# Reading a greasy patch on a polyketide cyclase: an antibody Fv, change by change

The surface this binder covers is mostly hydrophobic. It takes in a loop rich in aliphatic and aromatic side chains, one face of a helix, and a strand where two lysines sit next to a phenylalanine. The target is a polyketide cyclase from the Bacteroidota/Chlorobiota group, and the binder is an antibody Fv with a VH and a VL chain. The structures and the binding outcomes below were all computed; nothing here was measured.

Target sequence: MNKSIKTEIIINASKEKVWNILTDFHNYPTWNPFIISIEGKLGKGEKLRNTLLSAGKKFVFKPAILSVVSYQYFDWLGRLFIPGIFDGHNSFEIDELSSYQVRLLHSEHFSGILSTYILKKIGNDTRNNFVSMNQAVKALAENKN

Starting binder, VH and VL: VH: DVQLQESGPSLVKPSQTLSLTCSVTGDDVDNVLLSWIRKFPGNRLEYMGYVYGDILEIYNPSLKSRISITRDTSKNQYYLDLNSVTTEDTATYYCANMETGYWGQGTLVTVSA VL: DIVLTQSPATLSVTPGNSVSLSCRASQSVGSFLHWYQQKSHESPRLLIKAASTRASGIPSRFSGSGSGTDFTLSINSVETEDFGMYFCQQIGTVHPTFGGGTKLEIK

A model of the two together, with the target as the first chain:
Amino acid sequence: MNKSIKTEIIINASKEKVWNILTDFHNYPTWNPFIISIEGKLGKGEKLRNTLLSAGKKFVFKPAILSVVSYQYFDWLGRLFIPGIFDGHNSFEIDELSSYQVRLLHSEHFSGILSTYILKKIGNDTRNNFVSMNQAVKALAENKN
Amino acid sequence: DVQLQESGPSLVKPSQTLSLTCSVTGDDVDNVLLSWIRKFPGNRLEYMGYVYGDILEIYNPSLKSRISITRDTSKNQYYLDLNSVTTEDTATYYCANMETGYWGQGTLVTVSA
Amino acid sequence: DIVLTQSPATLSVTPGNSVSLSCRASQSVGSFLHWYQQKSHESPRLLIKAASTRASGIPSRFSGSGSGTDFTLSINSVETEDFGMYFCQQIGTVHPTFGGGTKLEIK
Repeated sequence: MNKSIKTEIIINASKEKVWNILTDFHNYPTWNPFIISIEGKLGKGEKLRNTLLSAGKKFVFKPAILSVVSYQYFDWLGRLFIPGIFDGHNSFEIDELSSYQVRLLHSEHFSGILSTYILKKIGNDTRNNFVSMNQAVKALAENKN
Repeated sequence: DVQLQESGPSLVKPSQTLSLTCSVTGDDVDNVLLSWIRKFPGNRLEYMGYVYGDILEIYNPSLKSRISITRDTSKNQYYLDLNSVTTEDTATYYCANMETGYWGQGTLVTVSA
Repeated sequence: DIVLTQSPATLSVTPGNSVSLSCRASQSVGSFLHWYQQKSHESPRLLIKAASTRASGIPSRFSGSGSGTDFTLSINSVETEDFGMYFCQQIGTVHPTFGGGTKLEIK
């Protein structure tokens, strides 16, 4: 089982608009088909409580933000339970192609004692959820909703 | 903040199914890494299984097809079913939050004719 | 399954003295080992998580050490309230297991 998911999408919008969508955690329930809520604040070391929806089932994931570079990048290291059981390093990177177009890179690497077991059950769905989320960001950023 | 409390019968006859309830307060059942653990006479502890939402369901191999752990999200409860019990299943049964290490008070179940 | 062997099975101590309890795993569990205390008619209480981290509210006289296969719970200056059973638990594999316990009793 590949423990890394790497996706990308071209979005015809400014980096500021894409950044604001990704970092407005309060509004995630209104647009995000995968991360249906985030409780917490954007900032290095801030702890979040993320609720994920996959195949009609909910999961709670509790990451800590590792870094924030405004309009460019943020990542988190999350854990489902205690550290070392099921951990995920998730990143969002906005690669500015022009003032009106970006490439969004959305990646995660999973590790921990239960990672192989959990990914065997949810791995393919998780990749599809990343793709669906990227498409939702694109649609929202390009004003298609 | 999460509280756990076991309930169910104190006496079960051999060959029947032992059914216990773990009531959860302070968080949704889907957010709790829930385990069932039993303590035999003589102070031996045994993990029976643990679950988390629909993504984890791991049972002790020694209990194999006899055990199931299910939940009811509307009642915020977990359930333990142990089929075909014998007197060797007499124990105190606990539900516990595997993440925090907090255990319920436990409930003694005696399997006897 | 990983077998946890606790020694000694029974440890008699005079209050005020210090003791060490041993837990040995049949194969490495990294640092994924917890220590519990259980007094008569009570539920187990988490003392030490992840080999060496004291749980909230646990007195500083309790400490844990070790990694891999050999782990120790130390109790400095045992108090009368400390008598009871002590269990180690590993969660370093998919199937958690417990040790057989050490009974700490008054000498």

Residues are numbered sequentially along each chain, not by an antibody scheme. Each design altered the current lead, meaning the best design up to that point.

## The starting interface

In the starting model, CDR-H2 did most of the work. VH Y52 packed on the target's L80 and F81, and VH L56 reached F81, L114, Y117 and I118. VH I55 sat on I122, VH I58 sat on Y117, and VH D54 lay against K57. The backbone of VH E57 hydrogen-bonded to Y117. VH L33 (CDR-H1) and VH E99 (CDR-H3) both met F81. On the light side, VL F32 (CDR-L1) covered G84 and I113, and VL V94 (CDR-L3) covered L114.

## F81 and the loop beside it

The first design combined VH L33G/Y52N with VL I91M. The interaction between the target and this variant was predicted to suffer badly, so the starting binder remained the current lead. L33 and Y52 had both packed on F81, with Y52 also on L80, while VL I91 made only slight contact with I82, I85 and I113. The model could not place any of the three new side chains reliably, so there are no new contacts to compare. A likely factor is the loss of hydrophobic surface over F81, since glycine has no side chain and asparagine is small and polar. The three changes came together, so their shares can't be separated.

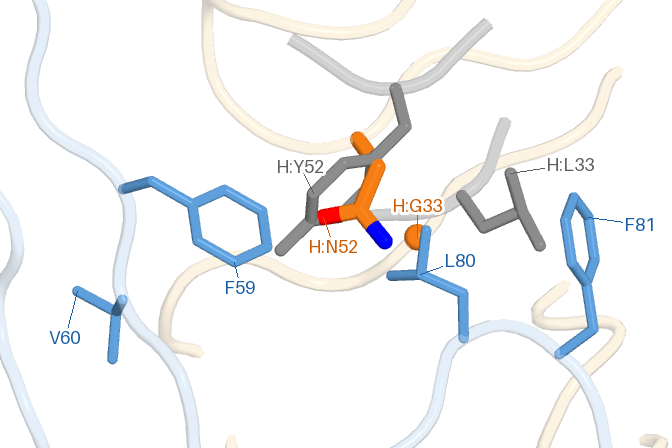
Close-up of VH Y52N and L33G near the target's F59, V60, L80 and F81, with the old side chains in gray, the new ones in orange and the target's residues in blue. Throughout, dashed lines are the polar contacts of just the one model drawn; the text counts only contacts that most of the models share.

Next came VH E99Y with VL T93S. With the current lead as the baseline, this pair was predicted to raise affinity for the target, and both changes were carried forward. E99 had packed on F81 alone; Y99 packed on F81, I82 and I85. VL position 93 grazed I113 both before and after. An aromatic ring probably suits this greasy loop better than a carboxylate does, though neither change was tested alone.

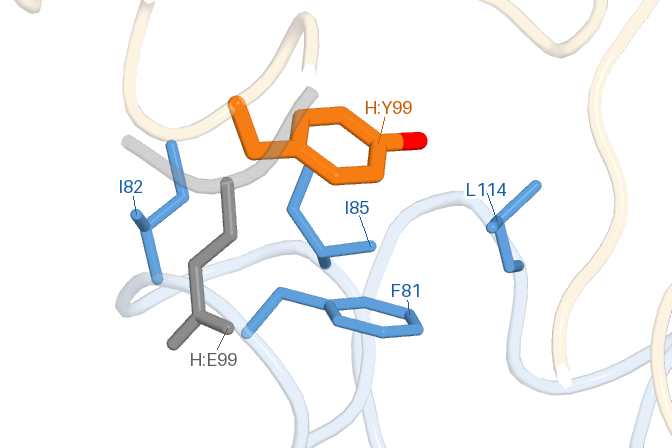
Close-up of VH E99Y near the target's F81, I82, I85 and L114, with the old binder laid onto the new pose.

## The helix face and K57

VH L56I was a single change in the middle of CDR-H2. If tested, it would be expected to come out about level with the current lead, which stayed as it was. L56 had touched F81, L114, Y117 and I118, while I56 kept only F81 and I118. Nearby, VH D54 packed on K57 in the new model and VH I55 let go of I122. Leucine and isoleucine are similar in size and equally greasy, which may be why the lost contacts cost so little.

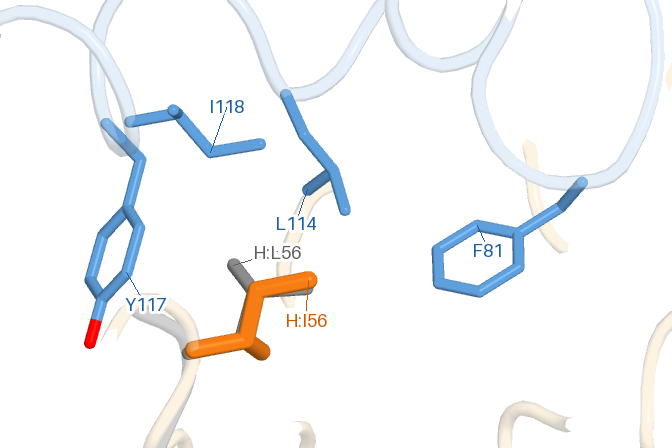
Close-up of VH L56I near the target's F81, L114, Y117 and I118.

VH D54W swapped an acid for the largest aromatic side chain. Predicted binding held about steady against the current lead, and the change was not carried forward. D54 had formed a salt bridge with K57. W54 gave that up but packed on both K57 and I122. The simplest inference is a trade, with a charge pair lost and hydrophobic contact gained in roughly equal measure.

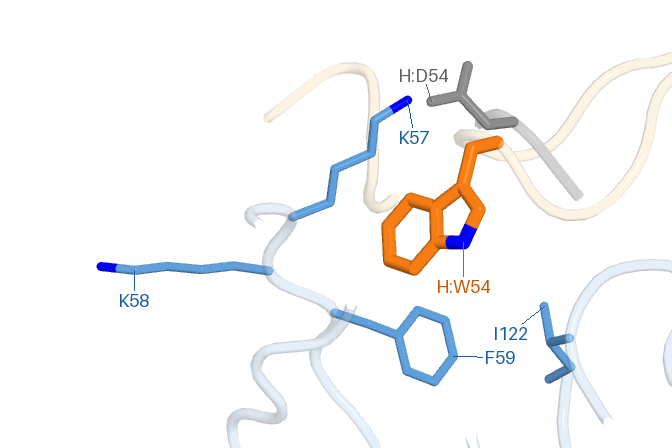
Close-up of VH D54W near the target's K57, K58, F59 and I122.

## The light-chain side of the loop

VL I91Y went into CDR-L3. Logged as predicted: affinity for the target worsened, and the current lead stood. Locally the change looked productive, because I91 had only brushed I82, I85 and I113, whereas Y91 packed firmly on I82 and I85. The heavy chain paid for it. VH L56 lost F81 and L114, and VH Y99 lost F81, with only a new contact from VH I55 to I118 in return. The bulkier tyrosine may have disturbed the packing around it.

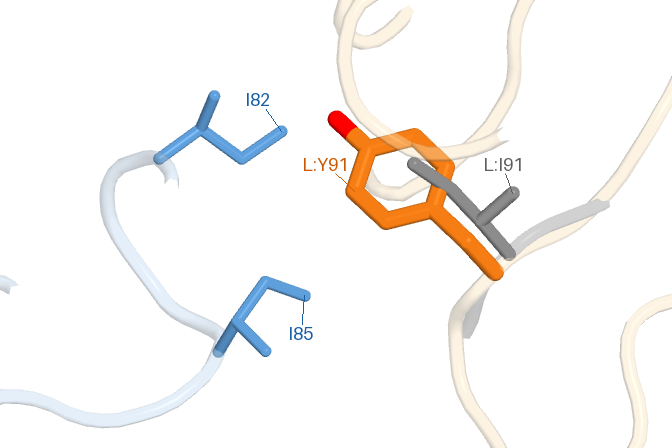
Close-up of VL I91Y near the target's I82 and I85.

The next design enlarged two aromatics at once, VH Y99W and VL F32W. A binder edited this way was predicted to bind the target far less strongly, so neither change was kept. W99 held I82 and I85 but lost F81. VL W32 held G84 and I113 but lost I85. Further off, VH L56 came away from L114 and Y117, and the backbone hydrogen bond from VH E57 to Y117 disappeared. VL V94 picked up Y117. Tryptophan is larger than either residue it replaced, and the site may lack room for the extra bulk, but the pair doesn't show which change did the harm.

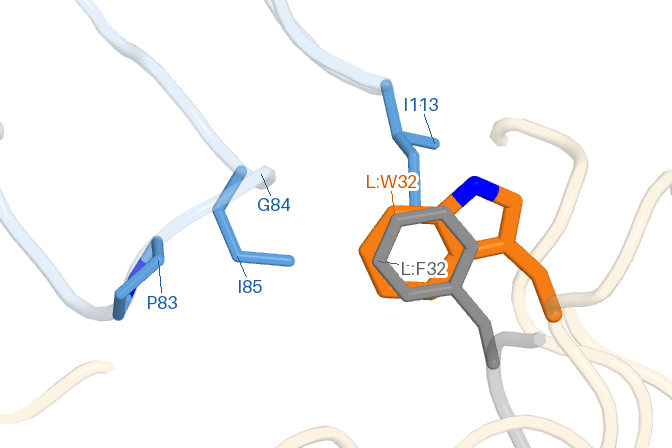
Close-up of VL F32W near the target's P83, G84, I85 and I113.

## The heavy-chain loops together

VH L33V/D54W/L56I brought back two earlier changes and added a third. The interaction between the target and this variant was predicted to benefit, and all three changes entered the lead. V33 still packed on F81. W54 again exchanged the salt bridge with K57 for packing on K57 and I122. I56 kept F81, Y117 and I118 and lost L114, while VH I55 lost I122. D54W and L56I had each come out about level alone, so the gain may come from L33V or from the combination. The contacts don't settle which.

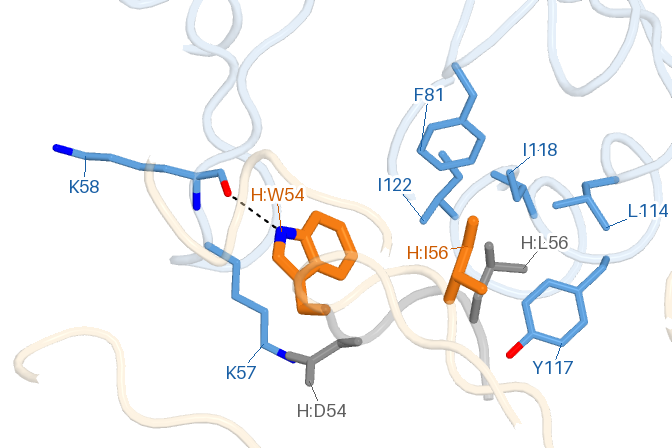
Close-up of VH L56I and D54W near the target's K57, K58, F81, L114, Y117, I118 and I122.

VH Y99K put a positive charge at the tip of CDR-H3. Measured against the current lead, it was predicted to lower affinity for the target, and Y99 stayed. Y99 had covered F81, I82 and I85, but K99 kept only F81. VH Y52 and VH I56 both lost F81 too, while VH M98 gained it and VH W54 gained the target's S54. A charged lysine is probably a poor match for such a hydrophobic loop.

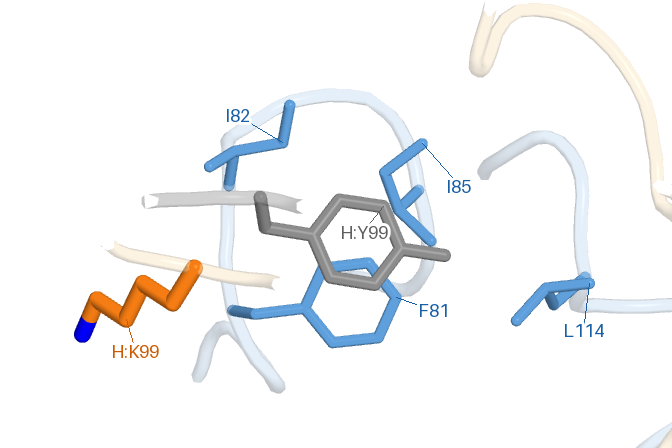
Close-up of VH Y99K near the target's F81, I82, I85 and L114.

VH G53L gave a side chain to a CDR-H2 position that had none. If tested, it should come out ahead of the current lead, according to the prediction, and it was carried forward. G53 had made no steady contact with the target, while L53 packed on F59. There were small costs: W54 lost I122 and I56 lost Y117. The new greasy contact with F59 plausibly outweighed them.

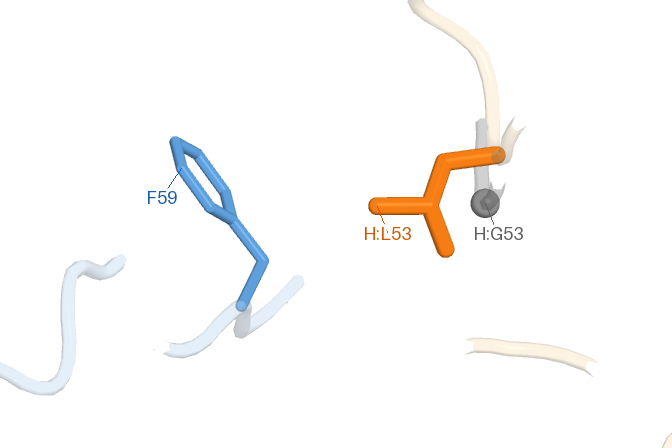
Close-up of VH G53L near the target's F59.

VH W54N then tested the tryptophan in this new setting. Predicted binding deteriorated against the current lead, so W54 was kept. In the lead, W54 packed on K57, K58 and F59. N54 did no more than graze K121, and VH I55 lost I118 as well. Asparagine is small and polar, so it probably can't replace the broad surface of the indole.

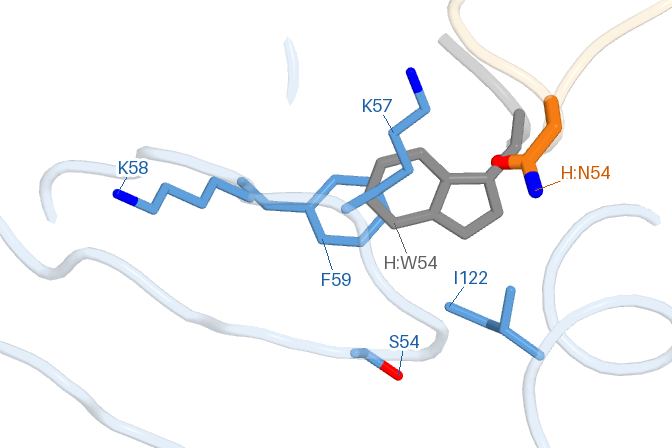
Close-up of VH W54N near the target's S54, K57, K58, F59 and I122.

## CDR-L3 near I113

VL G92E placed an acid where there had been no side chain. Logged as predicted: affinity for the target worsened sharply, and G92 stayed. The glycine had only skimmed I113, whereas E92 packed against it. More contact did not mean a better prediction here. One possible reason is that this spot has little room for a side chain.

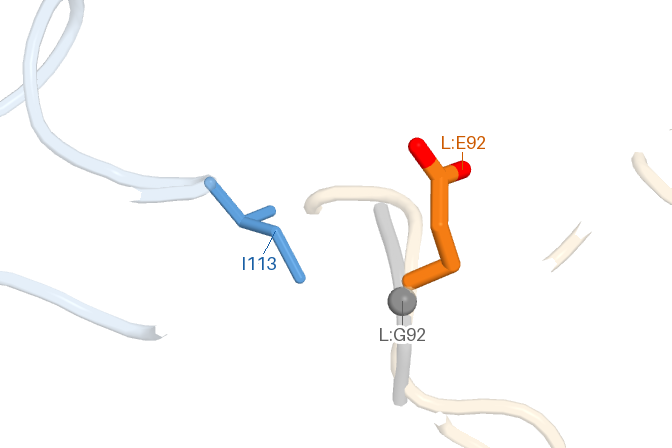
Close-up of VL G92E near the target's I113.

VL G92W tried a large hydrophobic side chain at the same position. With this change, the binder was predicted to bind the target far less strongly, and the lead was again unchanged. W92 packed on I113, and VH I56 even gained Y117. Charge can't be the whole story, since tryptophan is neutral. Size is the property that glutamate and tryptophan share relative to glycine, which fits the idea of limited room.

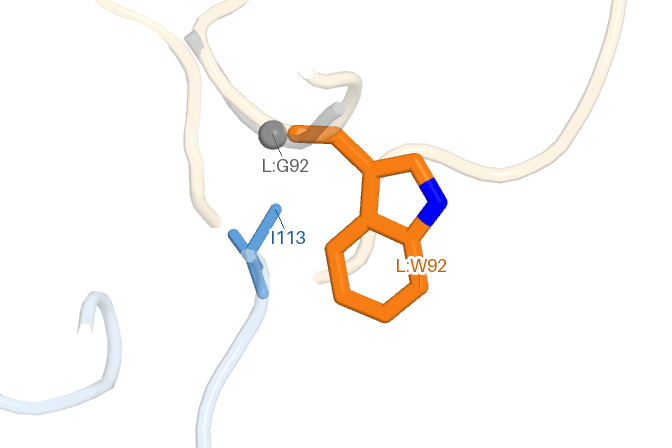
Close-up of VL G92W near the target's I113.

## CDR-H2 and its neighbors, revisited

VH W54L/I56Y/I58W rebuilt three CDR-H2 positions at once. The interaction between the target and this variant was predicted to suffer severely, and none of the changes was kept. In the lead, W54 covered K57, K58 and F59, I56 covered F81 and I118, and I58 covered Y117. None of the replacements settled into a dependable position in the model. Changing the size of three neighboring side chains together may have upset the loop's packing, but the blame can't be divided among them.

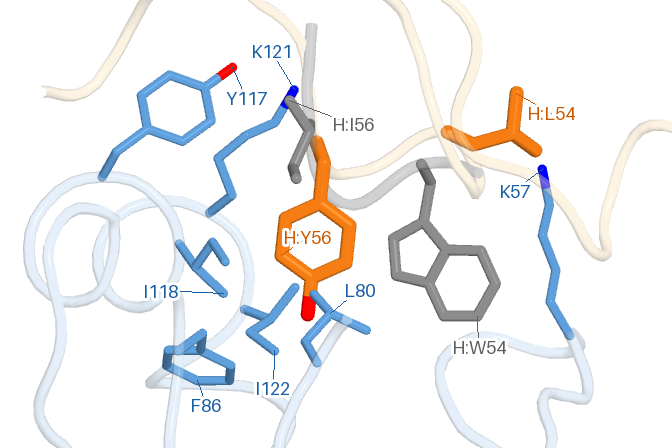
Close-up of VH I56Y and W54L near the target's K57, L80, F86, Y117, I118, K121 and I122, with the variant laid onto the earlier design's pose.

VH W54Y/I55V/Y99V was a milder-looking set. Relative to the current lead, it was predicted to lower affinity for the target by a wide margin, and the lead stood. Y54 hydrogen-bonded to the target's S54 and packed on K57, F59 and I122, but lost K58. V55 moved from I118 to I122. V99 kept F81 and lost I82 and I85. VH Y52 also lost F81, while VH Y50 gained F81 and VH I56 gained Y117. Valine is much smaller than tyrosine, so thinner cover at position 99 may have contributed, though the three changes were not separated.

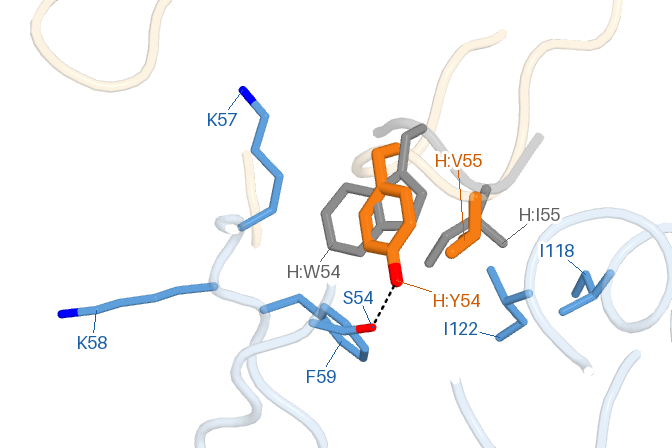
Close-up of VH W54Y and I55V near the target's S54, K57, K58, F59, I118 and I122.

VH I56L restored the original leucine in the improved background. If tested, it would be expected to come out behind the current lead, so I56 stayed. L56 packed on F81, L114, Y117 and I118, more of the target than I56 reached with F81 and I118. The contacts therefore don't explain the result. In the earlier background, these two residues had come out about level.

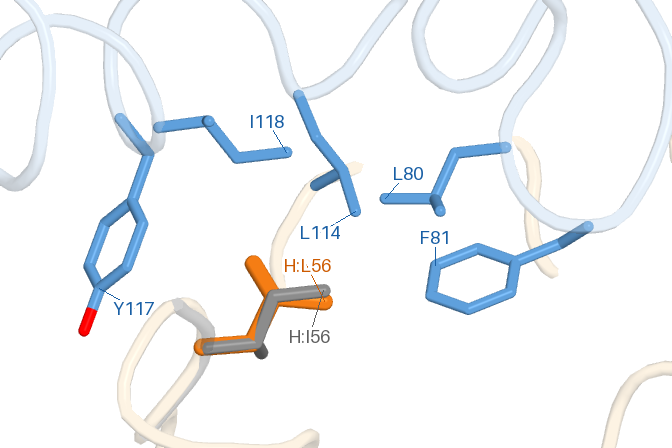
Close-up of VH I56L near the target's L80, F81, L114, Y117 and I118.

The next design joined VH Y52S/W54Y with VL V94L. Predicted binding deteriorated greatly against the current lead, and nothing was carried forward. Y52 had packed on L80 and F81, W54 on K57, K58 and F59, and VL V94 on L114. The model gave no trustworthy placement for any of the new residues. Serine is small and polar, so lost aromatic cover at position 52 is a reasonable suspect, but not an isolated one.

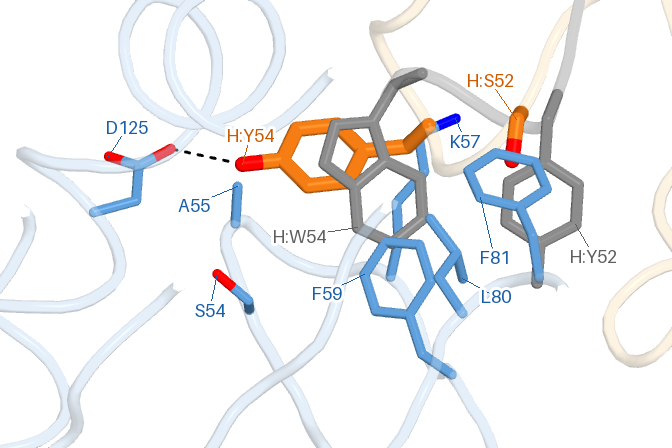
Close-up of VH W54Y and Y52S near the target's S54, A55, K57, F59, L80, F81 and D125.

VH I55L/Y99Q paired a subtle change with a polar one. Logged as predicted: affinity for the target was much worse, and the lead was kept. L55 left I118 for F59 and I122. The side chain of Q99 hydrogen-bonded to the backbone of L80, but the packing of Y99 on F81, I82 and I85 was gone. VH Y52 lost F81, while VH M98 gained F81 and VL I91 gained I82. One hydrogen bond probably doesn't make up for the lost aromatic packing, although I55L may share the cost.

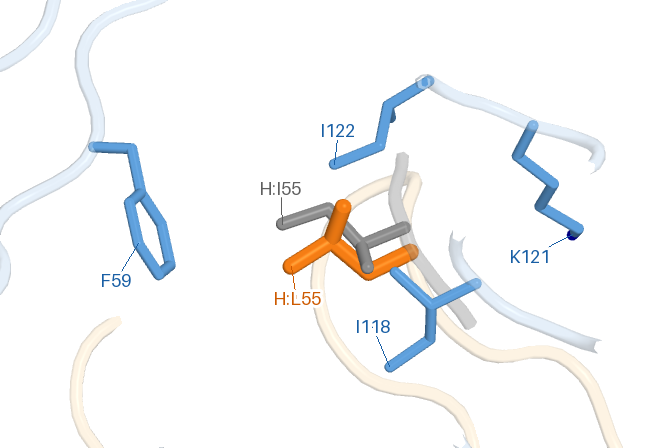
Close-up of VH I55L near the target's F59, I118, K121 and I122.

## The complete interface

The overall best was the lead set by G53L. It differs from the starting binder by VH L33V/G53L/D54W/L56I/E99Y and VL T93S, and it was predicted to be far better than the start, with a confidently modeled interface.

Best design, VH and VL: VH: DVQLQESGPSLVKPSQTLSLTCSVTGDDVDNVVLSWIRKFPGNRLEYMGYVYLWIIEIYNPSLKSRISITRDTSKNQYYLDLNSVTTEDTATYYCANMYTGYWGQGTLVTVSA VL: DIVLTQSPATLSVTPGNSVSLSCRASQSVGSFLHWYQQKSHESPRLLIKAASTRASGIPSRFSGSGSGTDFTLSINSVETEDFGMYFCQQIGSVHPTFGGGTKLEIK

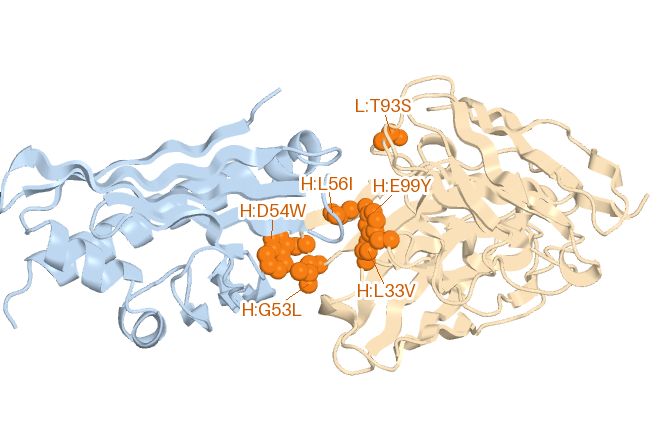
The whole final complex, with the target in pale blue, the binder in pale orange, and the side chains that differ from the start as orange spheres.

## What this target wants from a binder

The predictions favor a hydrophobic, partly aromatic surface centered on F81. At VH 99, tyrosine covers F81, I82 and I85. Lysine alone did worse there, and designs with tryptophan, valine or glutamine did far worse, though always with other changes alongside. VH Y52 is best left aromatic, since both designs that made it small and polar fell far behind, again in combination. At VH 33, valine keeps the F81 contact and belongs to the best design, but its own effect is unknown.

Along the strand, the predictions favor leucine at VH 53, against F59, and tryptophan at VH 54, against K57, K58 and F59. Aspartate at 54 was about as good in an earlier background, so a salt bridge with K57 is a plausible alternative, but asparagine was a poor substitute for the tryptophan.

Facing the helix, VH I55, I56 and I58 are best kept as they are. Isoleucine beat leucine at 56 only in the later background, and the changes at 55 and 58 were never tested alone. The backbone hydrogen bond from VH E57 to Y117 is also worth preserving.

On the light chain, restraint is favored. G92 should stay glycine, as both larger residues were predicted to be far worse. I91 looks better than tyrosine. F32 and V94 already cover the loop and L114, and the designs that altered them did poorly, though never through those changes alone. The broader lesson is that extra contact at one position is no guarantee of better predicted binding: VL I91Y, VL G92E and VH I56L all gained local contacts and still fell behind.